# Side-chain replacements in a nanobody against a putative transcriptional regulator

The starting design is a 120-residue nanobody that sits on a mostly helical surface of a putative transcriptional regulator from Pseudomonadota. All structures and binding effects are computed, not measured, and may be mistaken.

Target sequence, possibly a single domain: MPADSDLIALGREIRTRRKARNLSQEALAELAGLHRNYVGLLERGERNPSATTLFQLARALDIRLAELVGGL

Starting design: QVQLVESGGGLVQAGGSLRLSCAASGFISNIIFMAWYRQAPGKQRELVAAIFEDGNTVYADFVKGRFTISRGNAKNTVYLQMNSLSVEDTAVYYCATFAADSSDTSRIYWGQGTQVTVSS

Folding the sequences together gives this model.
Amino acid sequence: MPADSDLIALGREIRTRRKARNLSQEALAELAGLHRNYVGLLERGERNPSATTLFQLARALDIRLAELVGGL
Amino acid sequence: QVQLVESGGGLVQAGGSLRLSCAASGFISNIIFMAWYRQAPGKQRELVAAIFEDGNTVYADFVKGRFTISRGNAKNTVYLQMNSLSVEDTAVYYCATFAADSSDTSRIYWGQGTQVTVSS
Repeated sequence: MPADSDLIALGREIRTRRKARNLSQEALAELAGLHRNYVGLLERGERNPSATTLFQLARALDIRLAELVGGL
Repeated sequence: QVQLVESGGGLVQAGGSLRLSCAASGFISNIIFMAWYRQAPGKQRELVAAIFEDGNTVYADFVKGRFTISRGNAKNTVYLQMNSLSVEDTAVYYCATFAADSSDTSRIYWGQGTQVTVSS
């Protein structure tokens, strides 16, 4: 049964990378050009990121997009 | 229900090339990316390459320019051209599609995998 587990896994990776950079959710949102609450929703697996959002997050986290989606 | 079907795997000598193909049956809307992952025995599955809806591509570090992901004319088809293969590339290769369905629920669709075996 495929499910929100892939979104949850993506959200956990975002959180791990954000915390490694000592960024609050709001700070990451600002760097990524996202609404201030959106990072929290993503980290909890509650929203579907667009391709653009994924690239914005990778750039803000200073990682390659392959690293962000590689553990799926 | 969507089904992803891989083909093109097989046995190849080191230094050789293979081209993997993947086609989706059924409808997938709002595709975020299509990708190839691989899993060798006893190892975790790892991303090889992805191609996103806007055409951007990403590659894992171990690819080192040897592989190329591309999309077919049909939106539901993706290819992996693998050149300069080595024994370390031996694995089951899986096609995957990460998409949002109409219920705003993301999911990743997985193929059954195709075996690639590189002999020295």

Numbering is sequential along each chain, and residues belong to the nanobody unless labelled as the target's. CDR1 and CDR2 cover a hydrophobic patch including target Ala51, Phe55, Leu65 and Val69, while CDR3 reaches target Asp6, Leu7 and Asn48. In the framework, Tyr37 hydrogen-bonds to the target Val69 backbone and Asp61 forms a salt bridge with target Arg64.

## 1. Candidate A100V

Ala100 in CDR3 rests against target Asn48. Against the starting design, A100V likely ties on binding and is not kept. The candidate has no reliable pose to interpret.

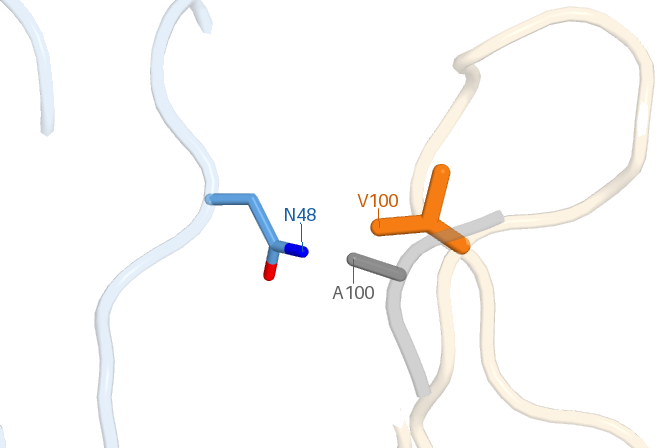
A100V near target Asn48, with the old side chain gray, the new one orange and the target blue. The close-ups each come from a single predicted structure, whose polar contacts are dashed; a bond that most other predictions lack is treated as absent in the text.

## 2. Candidate A100V, S103E, S106A

In CDR3, Ala100 touches target Asn48, Ser103 has no steady partner, and Ser106 meets target Leu7 and hydrogen-bonds to target Asn48. The predicted verdict is strongly stabilizing for binding, and all three replacements are carried forward.

Ala106 packs against both target residues, and its backbone and that of Asp104 hydrogen-bond to target Asn48. Ile32 and Phe98 gain contact with target Pro49, while Val100 and Glu103 make little or no contact. The loop may sit more closely, though this candidate alone cannot apportion credit.

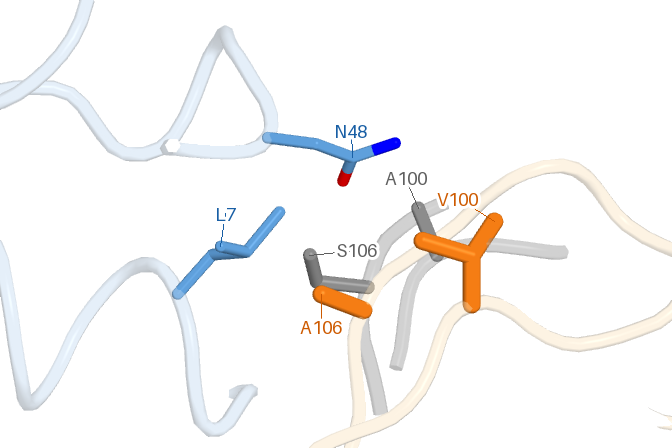
S106A and A100V beside target Leu7 and Asn48.

## 3. Candidate D104S, T105S

Asp104 bonds through its backbone to target Asn48, and Thr105 grazes target Leu7 and Asn48. According to the prediction, this candidate binds worse than the best design so far. The backbone bond survives, but Ile32 leaves target Pro49, perhaps because the original side chains help shape the loop.

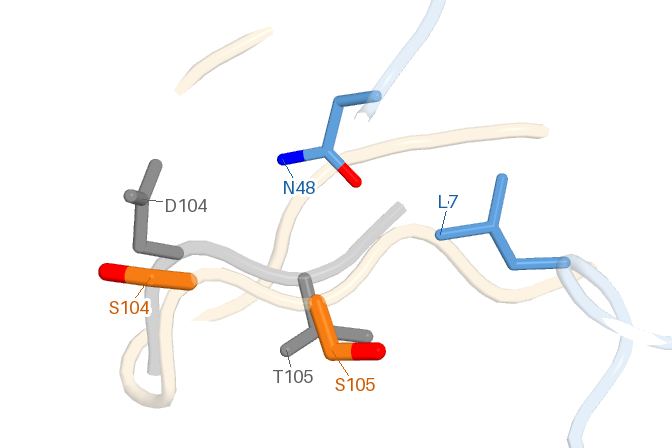
D104S and T105S with target Leu7 and Asn48.

## 4. Candidate F98Y

Phe98 in CDR3 lies against target Leu10 and Pro49. Against the best design so far, F98Y likely loses heavily on binding. No dependable pose emerges; the added hydroxyl may be poorly accommodated among these nonpolar neighbours.

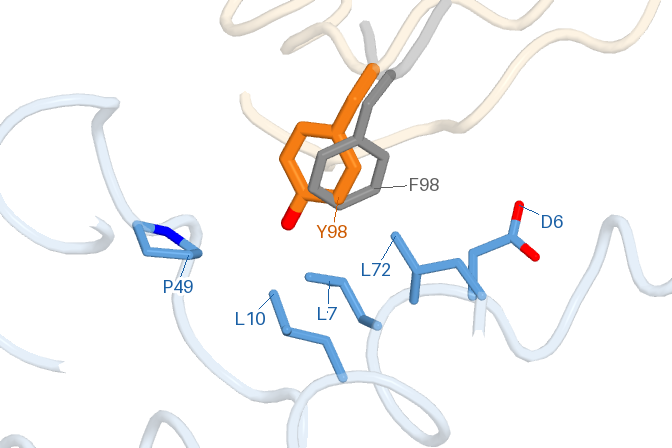
F98Y among target Leu7, Leu10, Pro49 and Leu72.

## 5. Candidate F52W, E53M

In CDR2, Phe52 covers target Ala51, Phe55 and Leu65, and Glu53 hydrogen-bonds to the target Ala51 backbone. The pair is computed to be strongly destabilizing for binding. The pose is uncertain, but tryptophan may crowd the patch, and methionine cannot supply the same hydrogen bond.

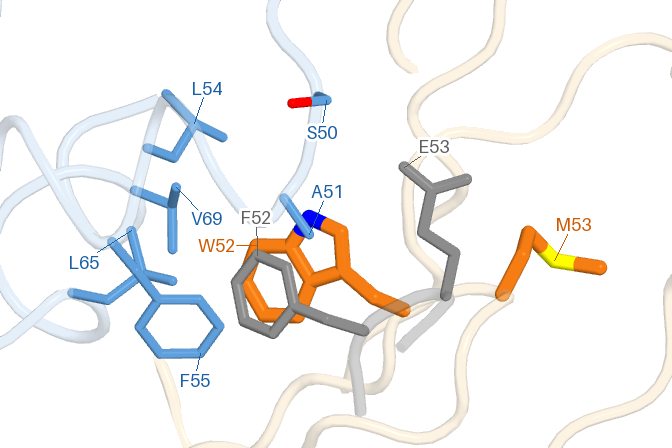
F52W and E53M facing target Ala51, Phe55 and Leu65.

## 6. Candidate A106S

Ala106, here returned to serine, sits against target Leu7 and Asn48. The prediction has this candidate binding far worse than the best design so far, with no settled pose. The reversal isolates Ala106 as important in the current loop, plausibly because a methyl group suits this spot better than a hydroxyl that must shed water.

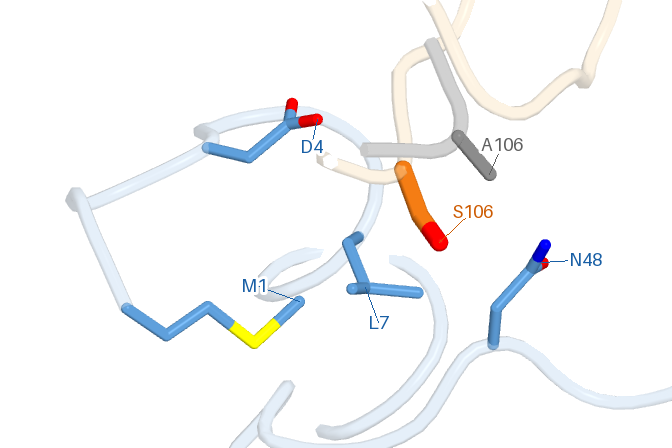
A106S near target Leu7 and Asn48.

## 7. Candidate Y59A, A106V, I108V

Tyr59 in CDR2 and Ala106 and Ile108 in CDR3 make backbone hydrogen bonds to target Arg64, Asn48 and Asp6, respectively. Together, the replacements likely lose to the best design so far by a wide margin. Without a credible pose the cause is unresolved, although crowding at position 106 is possible.

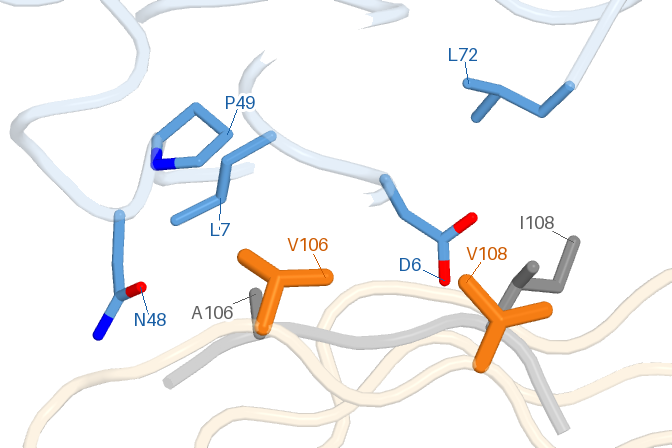
A106V and I108V laid onto the earlier design's pose, near target Asp6, Leu7 and Asn48.

## 8. Candidate I32L, E53D

Ile32 in CDR1 touches target Pro49, and Glu53 bonds to the target Ala51 backbone. The modelled effect on binding is strongly destabilizing. Leu32 shifts to target Ser50, Ala51 and Leu54, while Asp53 only brushes target Ala51. Phe98 leaves target Pro49, and the CDR3 backbone bonds to target Asn48 disappear, suggesting that the pair displaces the neighbouring loop.

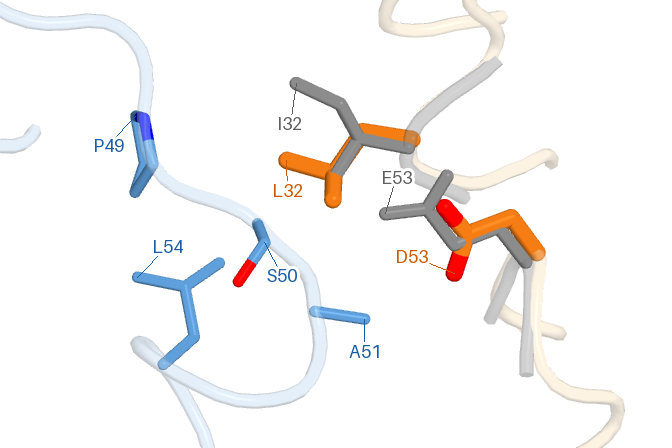
I32L and E53D with target Pro49, Ser50, Ala51 and Leu54.

## 9. Candidate F33I, V58Y

Phe33 in CDR1 contacts target Val69 and Leu72; Val58 in CDR2 contacts target Phe55, Leu65 and Ala66. Predicted binding is far worse than for the best design so far. The candidate cannot be placed reliably, and either lost packing at 33 or excess bulk at 58 could be responsible.

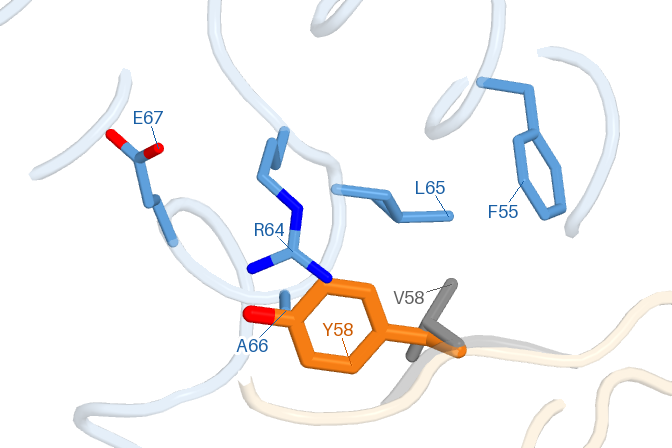
V58Y laid onto the earlier design's pose, beside target Phe55, Leu65 and Ala66.

## 10. Candidate D104Q, T105S

The Asp104 backbone bonds to target Asn48, and Thr105 lightly touches target Leu7 and Asn48. Against the best design so far, the pair likely loses on binding. Gln104 keeps the bond, but Ile32 and Phe98 leave target Pro49, and Ala106 no longer packs against target Asn48. Both candidates containing T105S lose, so threonine may support the loop, though its effect is not isolated.

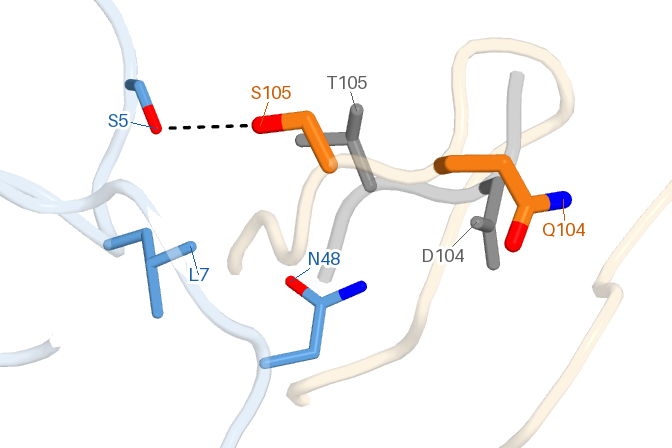
D104Q and T105S near target Ser5, Leu7 and Asn48.

## 11. Candidate V58I

Val58 sits against target Phe55, Leu65 and Ala66. The replacement is predicted to be stabilizing for binding and is carried forward. Ile58 has the same partners, although Leu47 loses contact with target Gly70. The extra carbon probably fills the hydrophobic patch more completely.

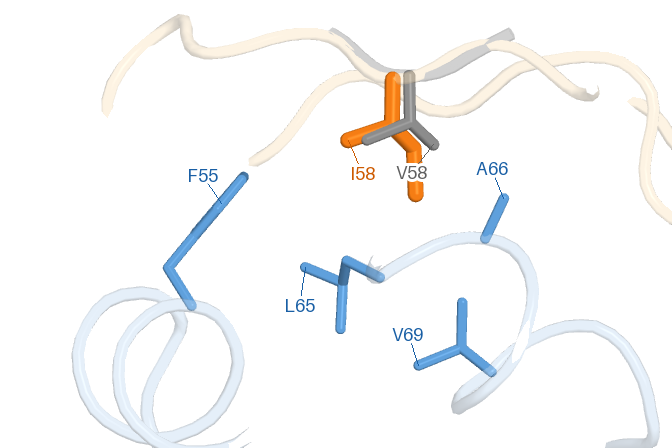
V58I against target Phe55, Leu65 and Ala66.

## 12. Candidate I58W, V100L, I108P

Ile58 occupies that same patch, Val100 grazes target Asn48, and the Ile108 backbone bonds to target Asp6. According to the prediction, the candidate binds far worse than the best design so far. Its pose is unresolved. Proline lacks a backbone hydrogen to donate and tryptophan may be too large, but these effects cannot be separated.

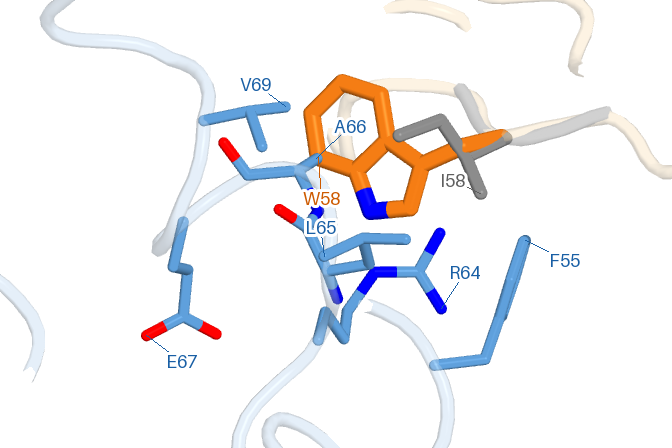
I58W laid onto the earlier design's pose, near target Phe55, Leu65 and Ala66.

## 13. Candidate E53D, D54N

Glu53 bonds to the backbone of target Ala51, a residue that Asp54 scarcely reaches. The computed verdict is stabilizing for binding, and both replacements are kept. Asp53 gives up the bond, and Asn54 skims target Ala51, Thr52 and Phe55. These contacts do not explain the gain, though reduced negative charge might contribute. Asp53 is evidently tolerable in this pairing.

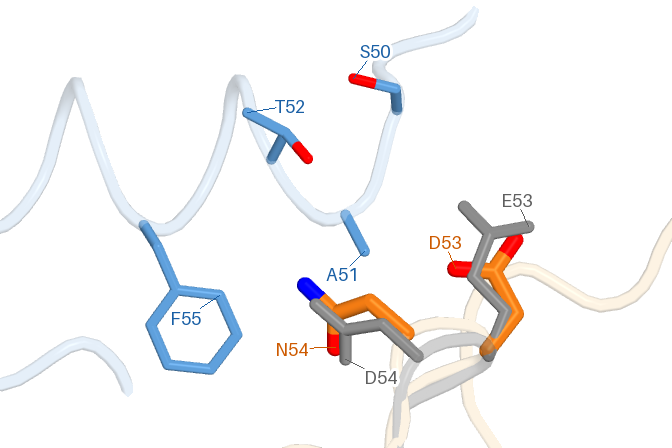
E53D and D54N beside target Ala51, Thr52 and Phe55.

## 14. Candidate Y59V, I108D

Tyr59 now only brushes target Arg64 and Ala66, while Ile108 packs against and bonds to target Asp6. Against the best design so far, the pair likely loses heavily on binding. No trustworthy pose results. Repulsion between Asp108 and target Asp6 is plausible, though losing Tyr59 may also matter.

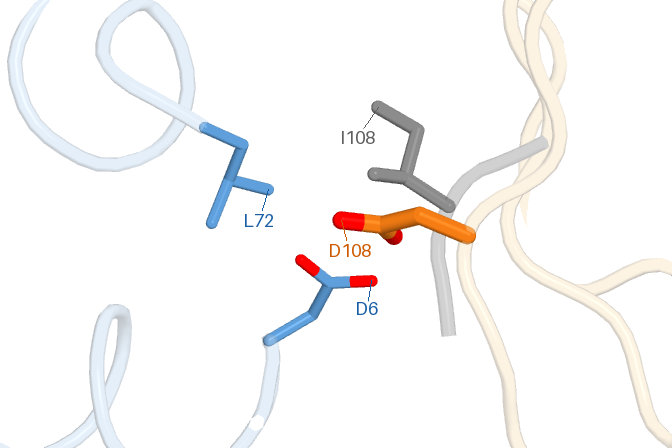
I108D near target Asp6 and Leu72.

## 15. Candidate I108M

Ile108 meets target Asp6 through packing and a backbone hydrogen bond. The replacement is modelled as stabilizing for binding and is carried forward. Met108 preserves those interactions and also reaches target Leu72, probably because its longer, flexible side chain can span the gap.

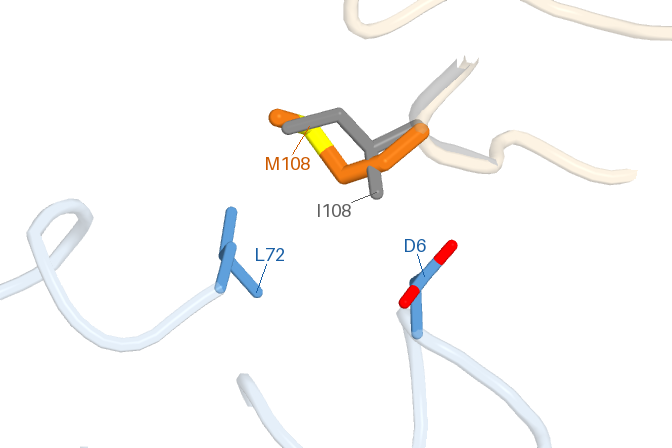
I108M near target Asp6 and Leu72.

## 16. Candidate F33I

Phe33 rests on target Val69. This candidate is expected to bind far worse than the best design so far. It has no well-defined pose, and the shorter, branched isoleucine probably cannot reproduce the ring's broad packing surface.

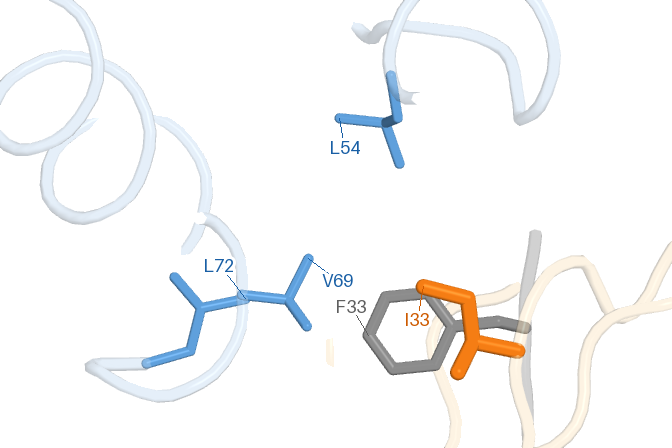
F33I with target Leu54, Val69 and Leu72.

## 17. Candidate A106V

Ala106 nestles against target Leu7 and Asn48. Against the best design so far, A106V likely loses a great deal of binding. Val106 still touches target Asn48 but loses the backbone bond and the contact with target Leu7, while Phe98 moves from target Pro49 to target Leu72. The added bulk appears to push CDR3 out of place.

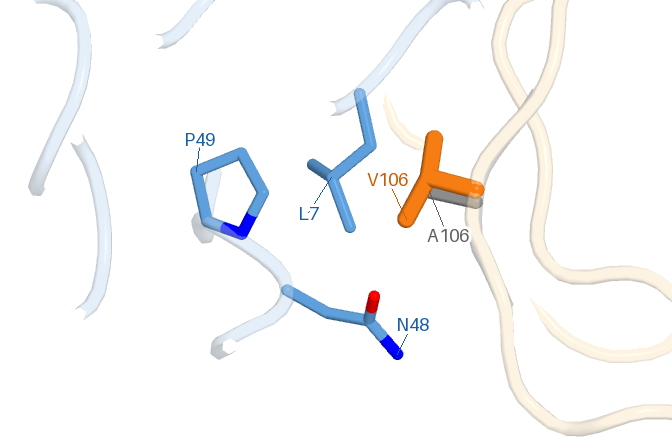
A106V beside target Leu7, Asn48 and Pro49.

## 18. Candidate I58L, R107K

Ile58 contacts target Phe55, Leu65 and Ala66, and Arg107 in CDR3 grazes target Asp6. The predicted effect is destabilizing for binding. Leu58 loses target Phe55, although Leu47 regains target Gly70, and Lys107 stays peripheral. Altered branching at 58 is the likelier cause, but it is not isolated.

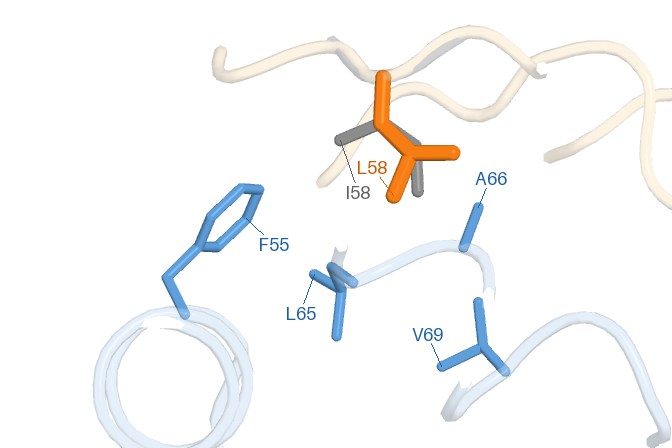
I58L with target Phe55, Leu65 and Ala66.

## 19. Candidate N56S, A106S, M108F

Asn56 in CDR2 touches target Phe55, Ala106 meets target Leu7 and Asn48, and Met108 spans target Asp6 and Leu72. According to the prediction, the candidate binds far worse than the best design so far, with no reliable placement. A106S is unfavorable alone and may suffice to explain the loss.

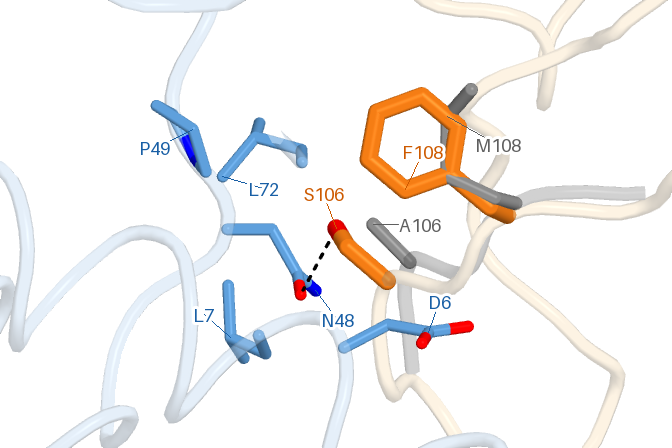
A106S and M108F among target Asp6, Leu7, Asn48 and Leu72.

## Final design and what the target favors

The best design overall carries E53D, D54N, V58I, A100V, S103E, S106A and I108M. It is predicted to bind far better than the starting design, through a confidently modelled interface.

Final sequence: QVQLVESGGGLVQAGGSLRLSCAASGFISNIIFMAWYRQAPGKQRELVAAIFDNGNTIYADFVKGRFTISRGNAKNTVYLQMNSLSVEDTAVYYCATFAVDSEDTARMYWGQGTQVTVSS

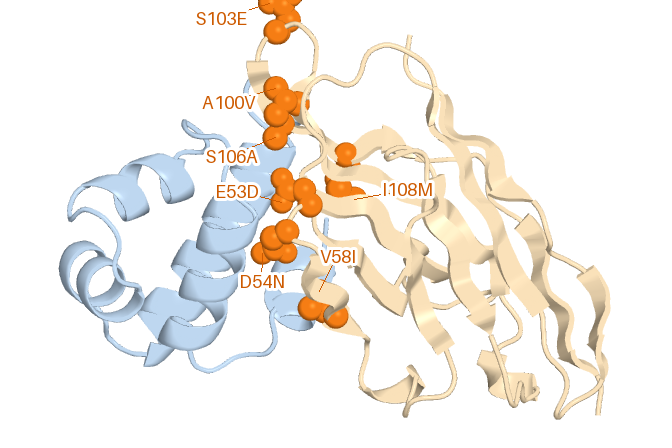
The final complex, with the target pale blue, the nanobody pale orange and side chains that differ from the start as orange spheres.

The predictions favor closely sized hydrophobic side chains on the target's helices: Phe33 on target Val69, and Phe52 and Ile58 on target Phe55 and Leu65. In CDR3 they favor phenylalanine at 98 against target Pro49, a small nonpolar alanine at 106, and a flexible methionine at 108 reaching target Leu72.

Polar contacts surround this packing. The backbone at 104 and 106 bonds to target Asn48, and at 108 to target Asp6. Framework Tyr37 and Arg45 bond to the backbone of target Val69 and Leu72, and Asp61 pairs with target Arg64, although these framework positions are untested.

The predictions disfavor a hydroxyl at 98 or 106, valine at 106, and isoleucine in place of the ring at 33. Less certainly, because the evidence comes from combined replacements, they argue against larger aromatics at 52 or 58, leucine at 32 or 58, proline or aspartate at 108, and replacing Tyr59 or the Asp104–Thr105 pair.